# Designing an antibody Fv against an acylphosphatase: a worked example

The target is an acylphosphatase from Verrucomicrobiota, and the sequence used here may be one domain of a longer protein. Acylphosphatases are small enzymes that hydrolyze acyl phosphates.

Target: MNRKELRIIYIGSVQGVGFRWTVKRLSCGYEVVGTIRNLPDGTVELVVQGKQSELEEFAQAIRDSGLGPHIRDEQISWSPIPQSSEEGWHEKCYKTFEIV

The binder is an antibody Fv, a heavy variable domain (prefix H:) paired with a light one (prefix L:). Residues are numbered sequentially along each chain shown, not by an antibody scheme.

Starting binder: VH: EVQLVESGAEVKKPGASVKVSCKASGYTFTSNFMHWVRQAPGQRLEWMGWIRPRSGKPKYSQKFQDRVTITRDTSASTAYMELSSLRSEDTAIYYCARFDIDIVETGGQPTPTLNSYWGQGTLVTVSS VL: QSALTQPASVSGSPGQSITISCTGTSSFDLDESPVSWFQQHPGKAPKLMLYDTSKRPSGVSSRFSGSKSGNTASLTISGLQAEDEADYYCSSLDSDNEWVFGGGTKLTVL

Here is the predicted structure of the unmutated complex.
């Protein structure tokens, strides 16, 4: 399988700006699953899984969005994933968003 | 300023195909999806699909997936929607649209805001 | 048949408030799904008035407000003005993540 896990730590003015809402909304246009959360040090952590090309496009969409000016730096790591490690948000986009 | 300008009206016979263009300006490239939505006279809006302009990967409505092809030309900042095997029921105005998420400061607090941008619409008439 | 049901028409006088409803079905339940609303004047493209059930895009008047209770979403227009006369469509994603619109409501300002 060509599935990967992408972990990004977003550094900058990233909390309190609707970062998580925006990322979840953008994810609806991509074949990805994962989590997004604020960390105690003021950064935002994205952990997302899918085909590498989907993950790369998704990460670029975040950077190109209105969030882009709020991101000063990204700490990016890739890892392979076991088949059974697909835990994350299962919430369907139709329960969260109505436009992509 | 973002603008979406669509190609001119078309008259087609049943069984033909039509290709509508949507030229974007006011931004350097396509950072958001381009949607195609149609509206027959006196009828509701119908979503046909979208395209990720950067990669060219489309998603189609189940209703149209057998007849619609959505493409783009990044060098021309233009998206296209082609509908084949036209029927009289395909007489409609075809819109391109995009939805941008901006982070705006309102009252000193940054918040995400969704804004829409639409083409002027392209009338396609299918008559024998 | 539409999965989102709206009244065919509503009317009001200048200065009044009116509400347009949008109801899902058993197979398209709006209870936990957000709703968007579009305004469309004759011959014009739609304009997004509300998203995420109750949020307004930049430049949309606070006279437009939205809410949802159970399987029904509502668009309320206060201080009705002549230029509010238009068609209004609700929309949401169905369970296949396809974007679906309601049948539309014609608002007449008397």
């Amino acid at each position: 399988m060509n599935r990967k896990e992408l972990r990004i730590i977003y550094i900058g003015s990233v909390q309190g700006v609707g970062f998580r809402w925006t990322v979840k909304r953008l994810s609806c246009g991509y074949e990805v699953v994962g989590t997004i959360r604020n960390l105690p040090d003021g950064t935002v952590e994205l952990v997302v899984q899918g085909k590498q090309s989907e993950l790369e496009e998704f990460a670029q969409a975040i950077r190109d969005s209105g969030l882009g000016p709020h991101i000063r730096d990204e700490q990016i790591s890739w890892s392979p994933i076991p088949q059974s490690s697909e835990e994350g948000w299962h919430e369907k986009c139709y329960k969260t968003f109505e436009i992509v | 300023e973002v603008q979406l300008v669509e190609s001119g009206a078309e008259v087609k016979k049943p069984g033909a195909s039509v290709k509508v263009s949507c030229k974007a300006s006011g931004y350097t490239f396509t950072s958001n999806f381009m949607h195609w939505v149609r509206q027959a006279p006196g009828q509701r809006l119908e979503w046909m699909g979208w395209i990720r302009p950067r990669s060219g990967k489309p998603k189609y409505s189940q209703k149209f997936q057998d007849r619609v092809t959505i493409t783009r030309d990044t060098s021309a900042s233009t998206a296209y929607m082609e509908l084949s095997s036209l029927r009289s029921e395909d007489t409609a105005i075809y819109y391109c649209a995009r939805f941008d998420i901006d982070i705006v400061e309102t009252g000193g607090q940054p918040t995400p805001t969704l804004n829409s941008y639409w083409g002027q619409g392209t009338l396609v008439t299918v008559s024998s | 048949q539409s999965a989102l049901t709206q009244p065919a028409s509503v009317s009001g006088s200048p200065g009044q408030s009116i509400t347009i409803s949008c109801t899902g079905t058993s197979s398209f339940d709006l209870d936990e799904s957000p709703v968007s609303w579009f305004q469309q004047h004759p011959g014009k493209a739609p304009k997004l008035m509300l998203y995420d059930t109750s949020k307004r895009p930049s430049g949309v008047s606070s006279r437009f407000s939205g809410s949802k209770s159970g399987n029904t979403a509502s668009l309320t227009i206060s201080g009705l003005q002549a230029e509010d006369e238009a068609d209004y469509y609700c929309s949401s994603l169905d369970s296949d993540n396809e974007w679906v619109f309601g049948g539309g409501t014609k608002l007449t300002v008397l």

Every structure here is modelled, and each verdict on binding rests on how a predicted interface is judged, not on a laboratory measurement. Whether any of these designs binds in reality is unknown.

## The site and the starting interface

The site combines two helical stretches of the target with neighboring loops. One stretch runs from W21 to G29 and offers a mixed surface: aromatic W21, basic R25 and nonpolar L26. The other carries E54, E57, Q60 and D64, so it is rich in acid.

In the starting model, the heavy chain's H2 loop faces these acids. H:R52 forms salt bridges with target E54 and E57, H:K57 pairs with E54, and H:R54 pairs with D64. The H3 loop lies across the first helix, with H:I101 against W21, T22, R25 and L26. The light chain mostly meets the target's C-terminal stretch, from Y94 to I99. This design is the first current lead, and each step below mutates whichever design leads at that point.

## The H2 loop and the target's acidic helix

Step 1 makes a single mutation, H:S55E. Predicted binding is much weaker, and the current lead stays. In the lead, the H:S55 side chain hydrogen-bonds to target E57. Glutamate still lies against E57, but now two negative charges sit close together, and repulsion between them is a likely reason for the loss. The modelled pose also shifts, and H:F33, H:H35 and H:F99 lose contacts with target V100 and I99.

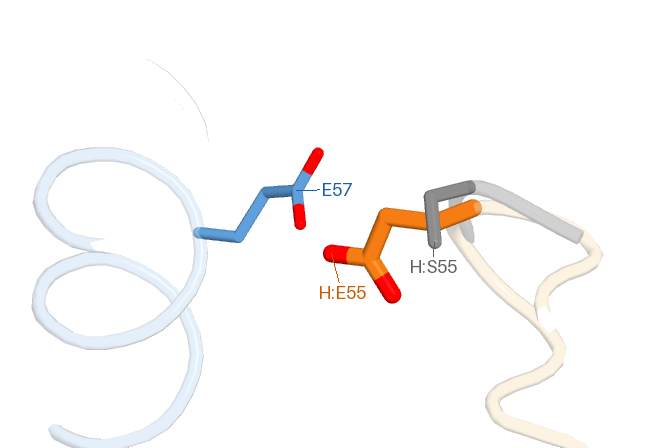
Close-up of H:S55E beside target E57, with the old side chain in gray, the new one in orange and the target residue in blue. Only one of the repeated predictions is pictured each time, with dashes for its possible hydrogen bonds; only those that persist from model to model count as bonds in the text.

Step 2 combines H:R52S/H:T111S/L:Y51N/L:S95R. The result is much weaker predicted binding, so the lead is unchanged. H:R52 had paired with target E54 and E57, hydrogen-bonded to the backbone of G29 and rested on Y30. L:Y51 had lain against W21 and L:S95 against Y94, while H:T111 had no regular contact. The model places none of the four new residues reliably. Serine is short and uncharged, so losing the arginine's charge may well contribute, but the step cannot separate the four mutations.

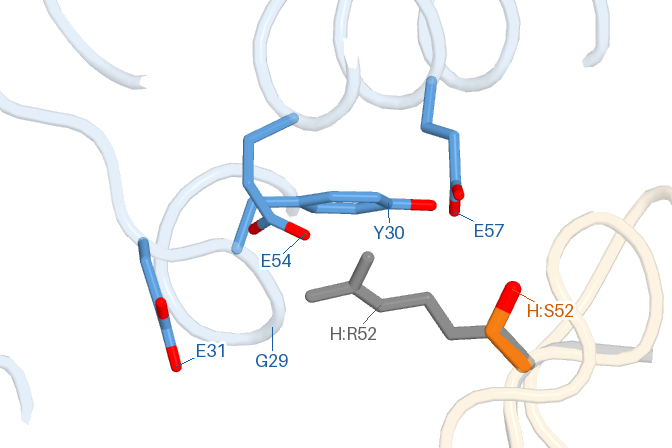
Close-up of H:R52S, laid onto the earlier design's pose, with target G29, Y30, E31, E54 and E57.

Step 3 tries H:R52H/H:I103F/L:L93F/L:S95D on the same lead. Again predicted binding is much weaker, and nothing is carried forward. The arginine contacts just described are at stake once more. H:I103 had touched target G66 and H70, L:L93 had touched Y94, F97 and E98, and L:S95 had touched Y94. The new side chains have no dependable placement. Histidine is shorter than arginine and often uncharged, which may make it a poorer partner for two glutamates, though the blame remains shared among four mutations.

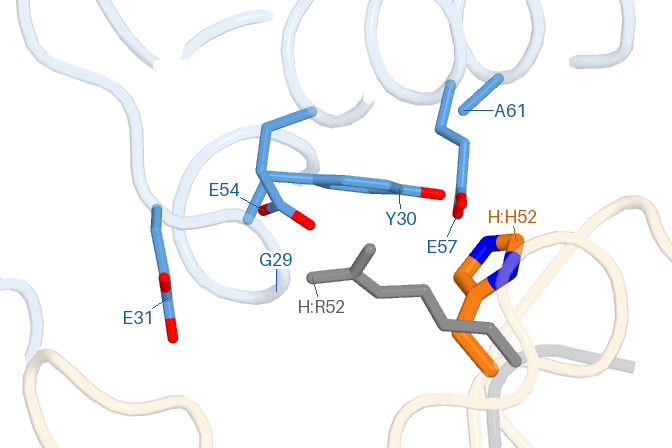
Close-up of H:R52H, laid onto the earlier design's pose, with target G29, Y30, E31, E54, E57 and A61.

## Where H1 meets H2

Step 4 changes both heavy-chain loops and the light chain's L3 loop, with H:F33L/H:R54Y/L:S91G/L:D94E. Predicted binding is weaker, though the drop is smaller than in the earlier steps, and the lead holds. H:F33 had covered target G29, Y30 and V100, whereas leucine reaches only G29. H:R54 had rested on Q60 and paired with D64, whereas tyrosine lies against E57 and Q60 without a salt bridge. The two light-chain residues had made only slight contacts, and these disappear.

The pose shifts as well. H:S31 gains contact with target D64, and L:L93 and L:N97 gain contact with C28, while H:H35, H:F99 and L:P34 lose contacts in the C-terminal stretch. Leucine's smaller, non-aromatic side chain may account for part of the result, but no single mutation can be held responsible.

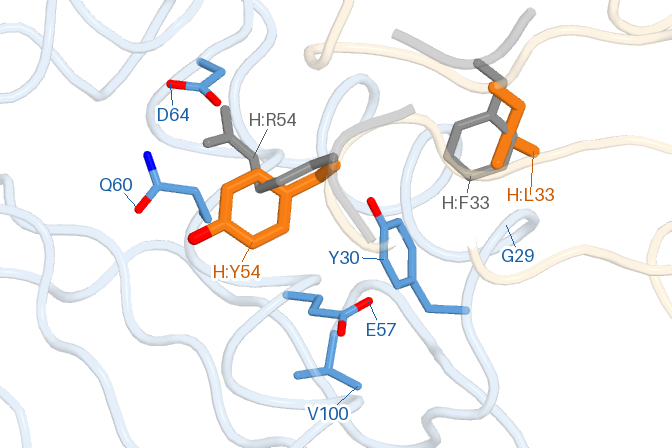
Close-up of H:F33L and H:R54Y with target G29, Y30, E57, Q60, D64 and V100.

## The H3 loop beside target G66

Step 5 returns to one position with H:I103F alone. Predicted binding is stronger, and this design becomes the current lead. Isoleucine had touched target G66 and H70; phenylalanine touches T22, G66 and L67 instead. Its larger aromatic surface probably suits this partly nonpolar patch better. Because this mutation helps by itself, the loss in step 3 more likely came from its companions or from the combination.

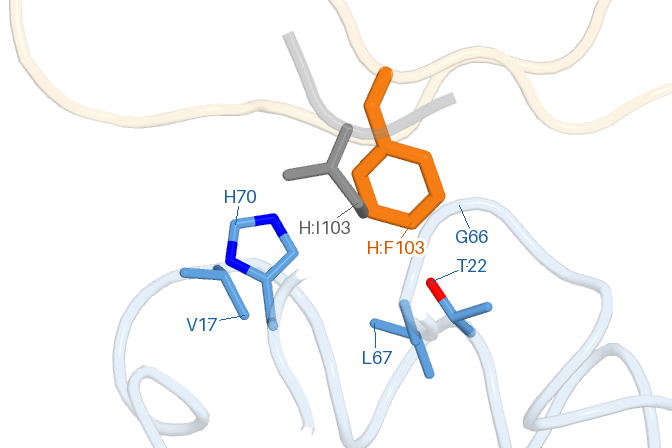
Close-up of H:I103F with target V17, T22, G66, L67 and H70.

Step 6 pairs H:F33I/H:F103E. Predicted binding becomes much weaker, and the step 5 design remains in front. The lead's H:F33 lies on target G29, Y30 and V100, and its H:F103 on T22, G66 and L67. Neither replacement is placed with confidence. A charged glutamate is a poor match for nonpolar L67, a plausible part of the explanation, but the change at H:33 happened at the same time.

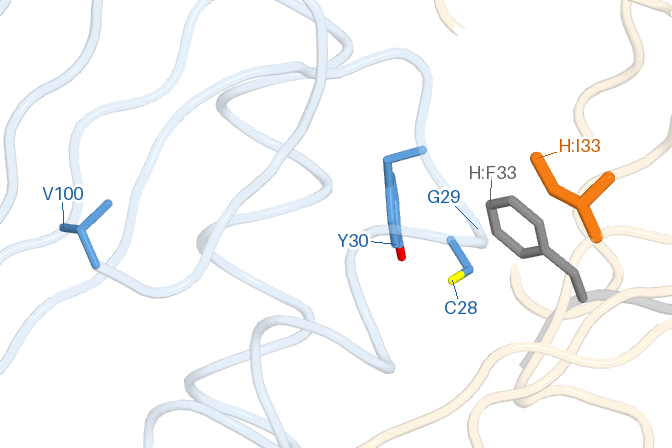
Close-up of H:F33I with target C28, G29, Y30 and V100.

## H3 and the light chain around target W21

Step 7 introduces H:P112R/L:S33G/L:Y51S/L:D94Y. This set gives much weaker predicted binding and is set aside. In the lead, H:P112 lies against target G18 and W21, and L:Y51 also covers W21. L:S33 and L:D94 contribute only passing contacts near Y94. The model gives no trustworthy position for any replacement. Serine lacks tyrosine's aromatic ring, so poorer cover over W21 may matter, as it may have in step 2, where L:Y51 was also replaced. Neither step tests that position alone.

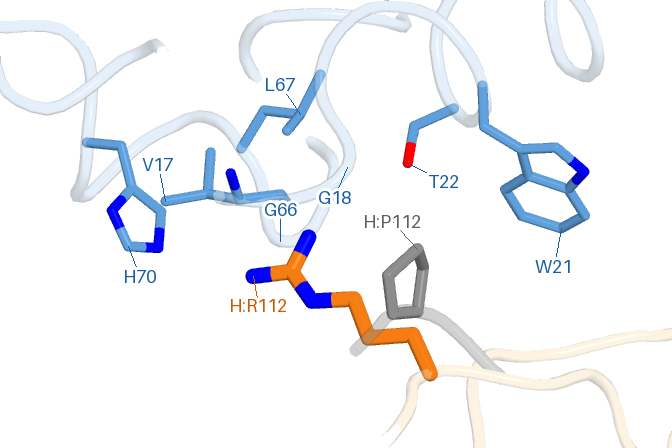
Close-up of H:P112R, laid onto the earlier design's pose, with target V17, G18, W21, T22, G66, L67 and H70.

Step 8 applies H:R52P/H:F103N/H:L114V/L:P34N. Predicted binding is much weaker once more, and the lead does not change. The contacts at risk are the H:R52 salt bridges to target E54 and E57, the H:F103 contacts with T22, G66 and L67, the H:L114 contact with R25, and the L:P34 contacts with K95, T96 and F97. None of the new residues is located reliably. Proline cannot replace arginine's positive charge, a likely contributor that the other three mutations prevent us from isolating.

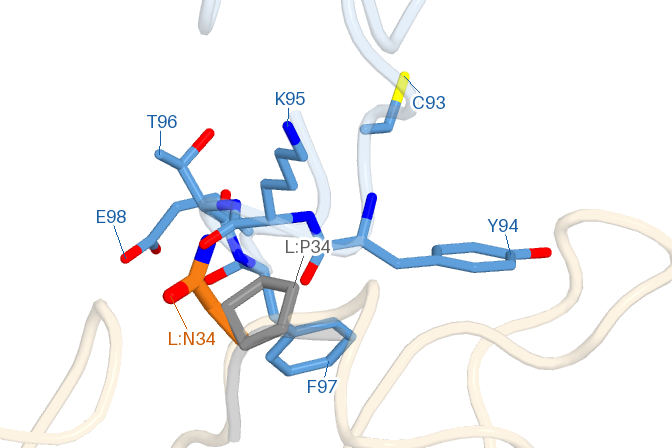
Close-up of L:P34N, laid onto the earlier design's pose, with target C93, Y94, K95, T96, F97 and E98.

## The L3 loop and the end of the first helix

Step 9 combines H:D102E/L:D31G/L:S33D/L:N97K. Predicted binding is stronger, and all four mutations pass into the new current lead. The clearest change in contacts is at L:97. Asparagine had made slight contact with target C93 and Y94, while lysine hydrogen-bonds to the backbone of S27 and Y30. The pose shifts, and L:L93 now meets C28. H:102 and L:31 have no regular target contact before or after, and L:33 gives up a slight one.

Lysine's longer side chain may explain its new reach. Still, the four mutations arrived together, so the gain belongs to the set.

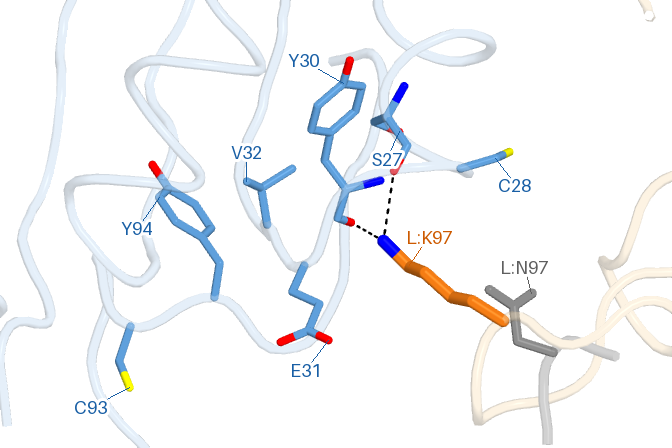
Close-up of L:N97K with target S27, C28, Y30, E31, V32, C93 and Y94.

## The H1 loop between target G29 and D64

Step 10 makes the pair H:S31Y/H:F33H. Predicted binding is stronger, and both mutations are carried into the new lead. H:S31 had no regular contact, whereas tyrosine rests against target D64. At H:33, histidine keeps the contacts with G29 and Y30 and adds a hydrogen bond to the backbone of G29. H:R54 also gains contact with Q60. A histidine side chain can hydrogen-bond and a phenylalanine side chain cannot, which fits the new contact, but the pair was not tested separately.

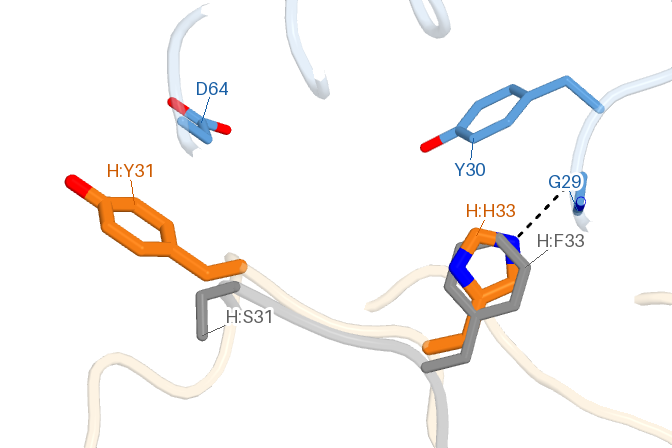
Close-up of H:F33H and H:S31Y with target G29, Y30 and D64.

## H3, L2 and the surrounding loops

Step 11 tests H:P110S. Predicted binding is essentially unchanged, so the step 10 design stays in the lead. Both proline and serine make only light contact with target G16, V17 and H70. With so little contact there, the side chain's identity probably matters little.

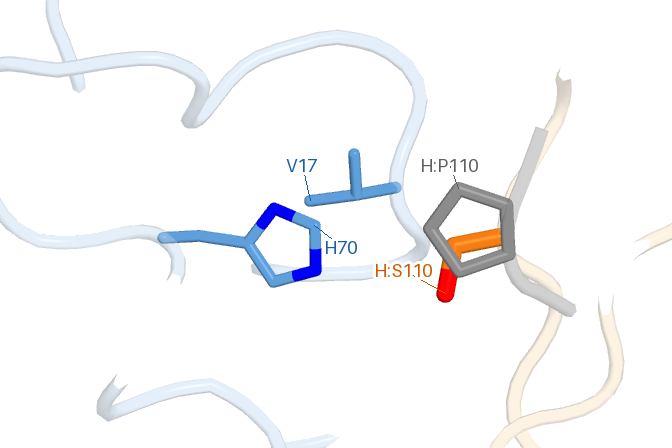
Close-up of H:P110S with target V17 and H70.

Step 12 brings together H:Y31R/H:W50L/H:S55T/H:L114I. Predicted binding is much weaker, and the lead is kept. Arginine at H:31 lies on target S65 rather than D64. Leucine at H:50 still meets G29, threonine at H:55 has only a slight contact in place of the hydrogen bond to E57, and isoleucine at H:114 loses R25.

The pose shifts too: H:K57 changes its salt-bridge partner from E54 to E57, and H:K59 gives up its salt bridge with E31 for a hydrogen bond to the backbone of C28. H:H33 now hydrogen-bonds to the backbone of L26 instead of G29. These contacts do not show which mutation does the damage, or why it is so large.

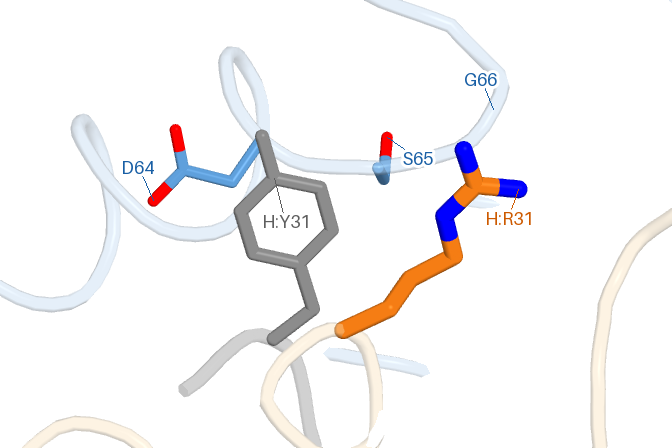
Close-up of H:Y31R with target D64, S65 and G66.

Step 13 tries H:Q109E/L:G31D/L:T53V/L:D96S. There is no real change in predicted binding, and the lead remains. H:109 and L:96 have slight contacts with target G16 and E31 both before and after, and the other two positions have none of note. H:L114 loses its contact with R25 without a visible penalty, so that contact may contribute little.

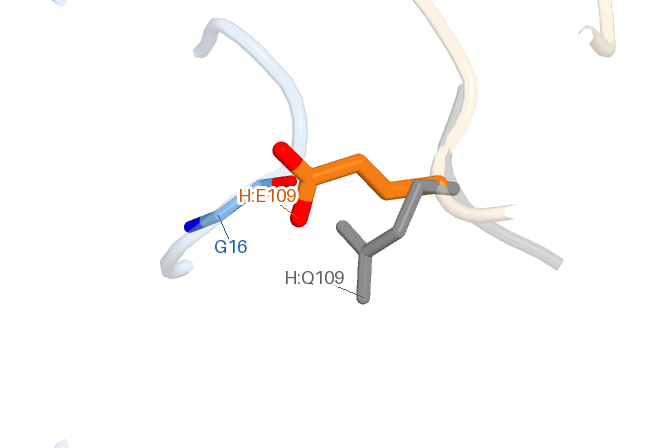
Close-up of H:Q109E with target G16.

Step 14 examines L:D52T. Predicted binding holds level, and the lead is retained. Aspartate and threonine both hydrogen-bond to target W21. Both are polar, and keeping that bond probably explains why the exchange is tolerated.

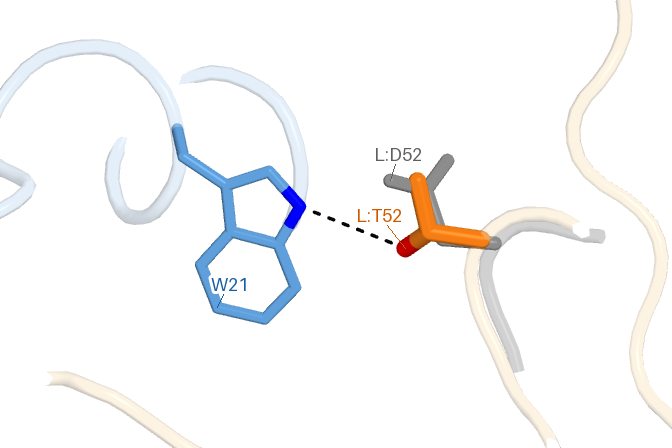
Close-up of L:D52T with target W21.

Step 15 joins H:S55V/H:L114F. Predicted binding is about the same, and the lead stands. Valine loses the hydrogen bond to target E57 but still lies against it, and phenylalanine keeps the contact with R25. Around them the charges rearrange: H:R52 gives up its salt bridge with E57 but still touches it, H:R54 pairs with E57 instead of D64, and L:D52 gains a salt bridge with R25. Gains and losses may simply offset each other.

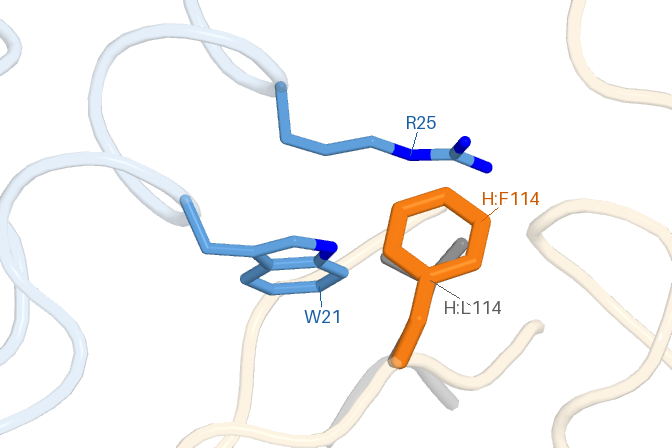
Close-up of H:L114F with target W21 and R25.

Step 16 takes H:R54L/H:Q109Y. Predicted binding barely moves, and neither mutation is adopted. Leucine loses the salt bridge with target D64 and keeps only slight contact with D64 and Q60, while H:109 gives up its slight contact with G16. The D64 salt bridge may add little in this setting, in line with step 15, where it was also lost.

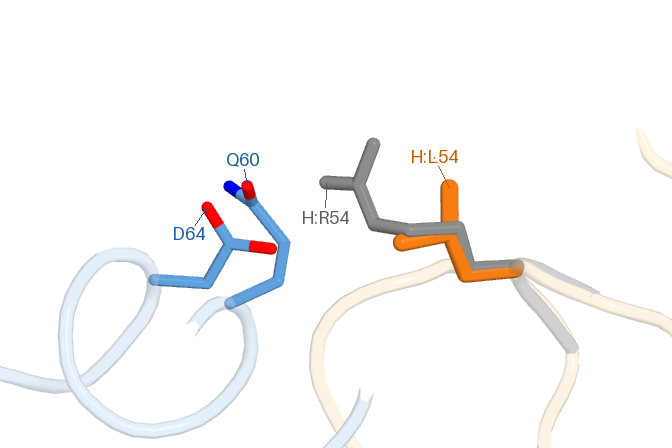
Close-up of H:R54L with target Q60 and D64.

Step 17 replaces an aromatic residue in L3 with L:W99T. Predicted binding is unaffected, and the lead keeps its place. Tryptophan had made only slight contact with target R25 and C28, and threonine makes no regular contact. Despite its size, the tryptophan probably had little to lose here.

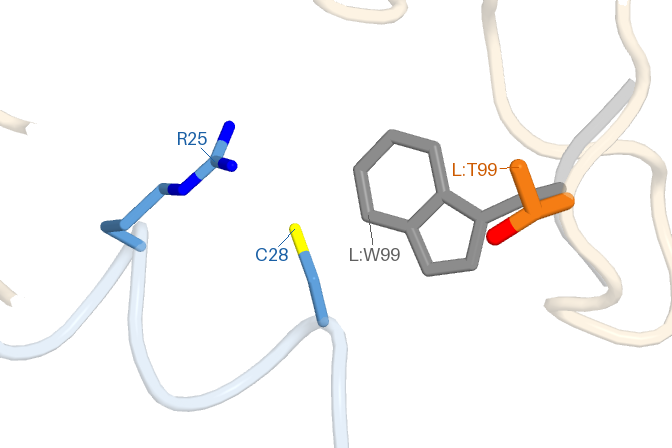
Close-up of L:W99T with target R25 and C28.

The overall best is therefore the step 10 design, which carries H:S31Y, H:F33H, H:D102E, H:I103F, L:D31G, L:S33D and L:N97K. Its predicted binding is far stronger than the starting design's, and its interface is modelled with confidence.

Final binder: VH: EVQLVESGAEVKKPGASVKVSCKASGYTFTYNHMHWVRQAPGQRLEWMGWIRPRSGKPKYSQKFQDRVTITRDTSASTAYMELSSLRSEDTAIYYCARFDIEFVETGGQPTPTLNSYWGQGTLVTVSS VL: QSALTQPASVSGSPGQSITISCTGTSSFDLGEDPVSWFQQHPGKAPKLMLYDTSKRPSGVSSRFSGSKSGNTASLTISGLQAEDEADYYCSSLDSDKEWVFGGGTKLTVL

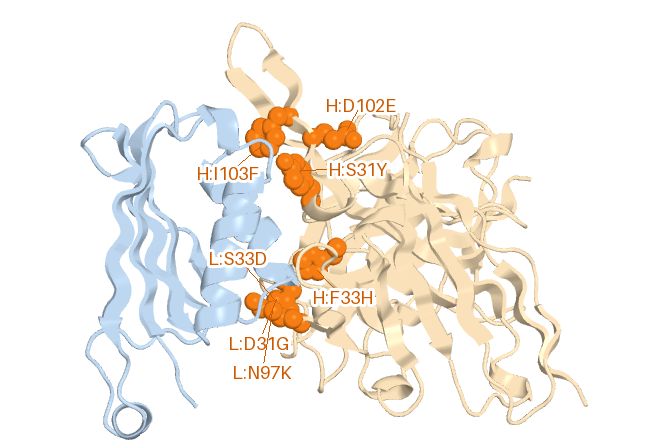
The whole final complex, with the target in pale blue, the binder in pale orange and the side chains that differ from the start as orange spheres.

## What this target wants from a binder

The predictions favor positive charge facing the target's acidic helix. H:R52 is the central example, with salt bridges to E54 and E57, a hydrogen bond to the backbone of G29 and contact with Y30. Serine, histidine and proline there all appeared in much weaker sets, though never alone. H:K57 and H:K59 add salt bridges to E54 and E31. H:55 should not be acidic, as the single mutation to glutamate showed, while valine was tolerated alongside H:L114F. H:54 looks more flexible: leucine was neutral in a pair, although tyrosine belonged to a weaker set.

Beside T22, G66 and L67, the predictions favor a large aromatic side chain at H:103. Phenylalanine improved on isoleucine by itself, while glutamate and asparagine appeared only in much weaker combinations. Around W21, H:P112 and L:Y51 are best kept, with the caution that neither was tested alone. L:52 accepts aspartate or threonine, both of which hydrogen-bond to W21.

Near G29 and D64, histidine at H:33 with tyrosine at H:31 is the favored pair. At L:97, a lysine that can reach the backbone around S27 and Y30 is favored as part of its set. Positions with slight contacts, such as H:110 and L:99, tolerated substitution and offer room for other design goals. The broader lesson is to match charge at the acidic helix, fill the patch near G66 with an aromatic ring, and test combined mutations singly before crediting any one of them.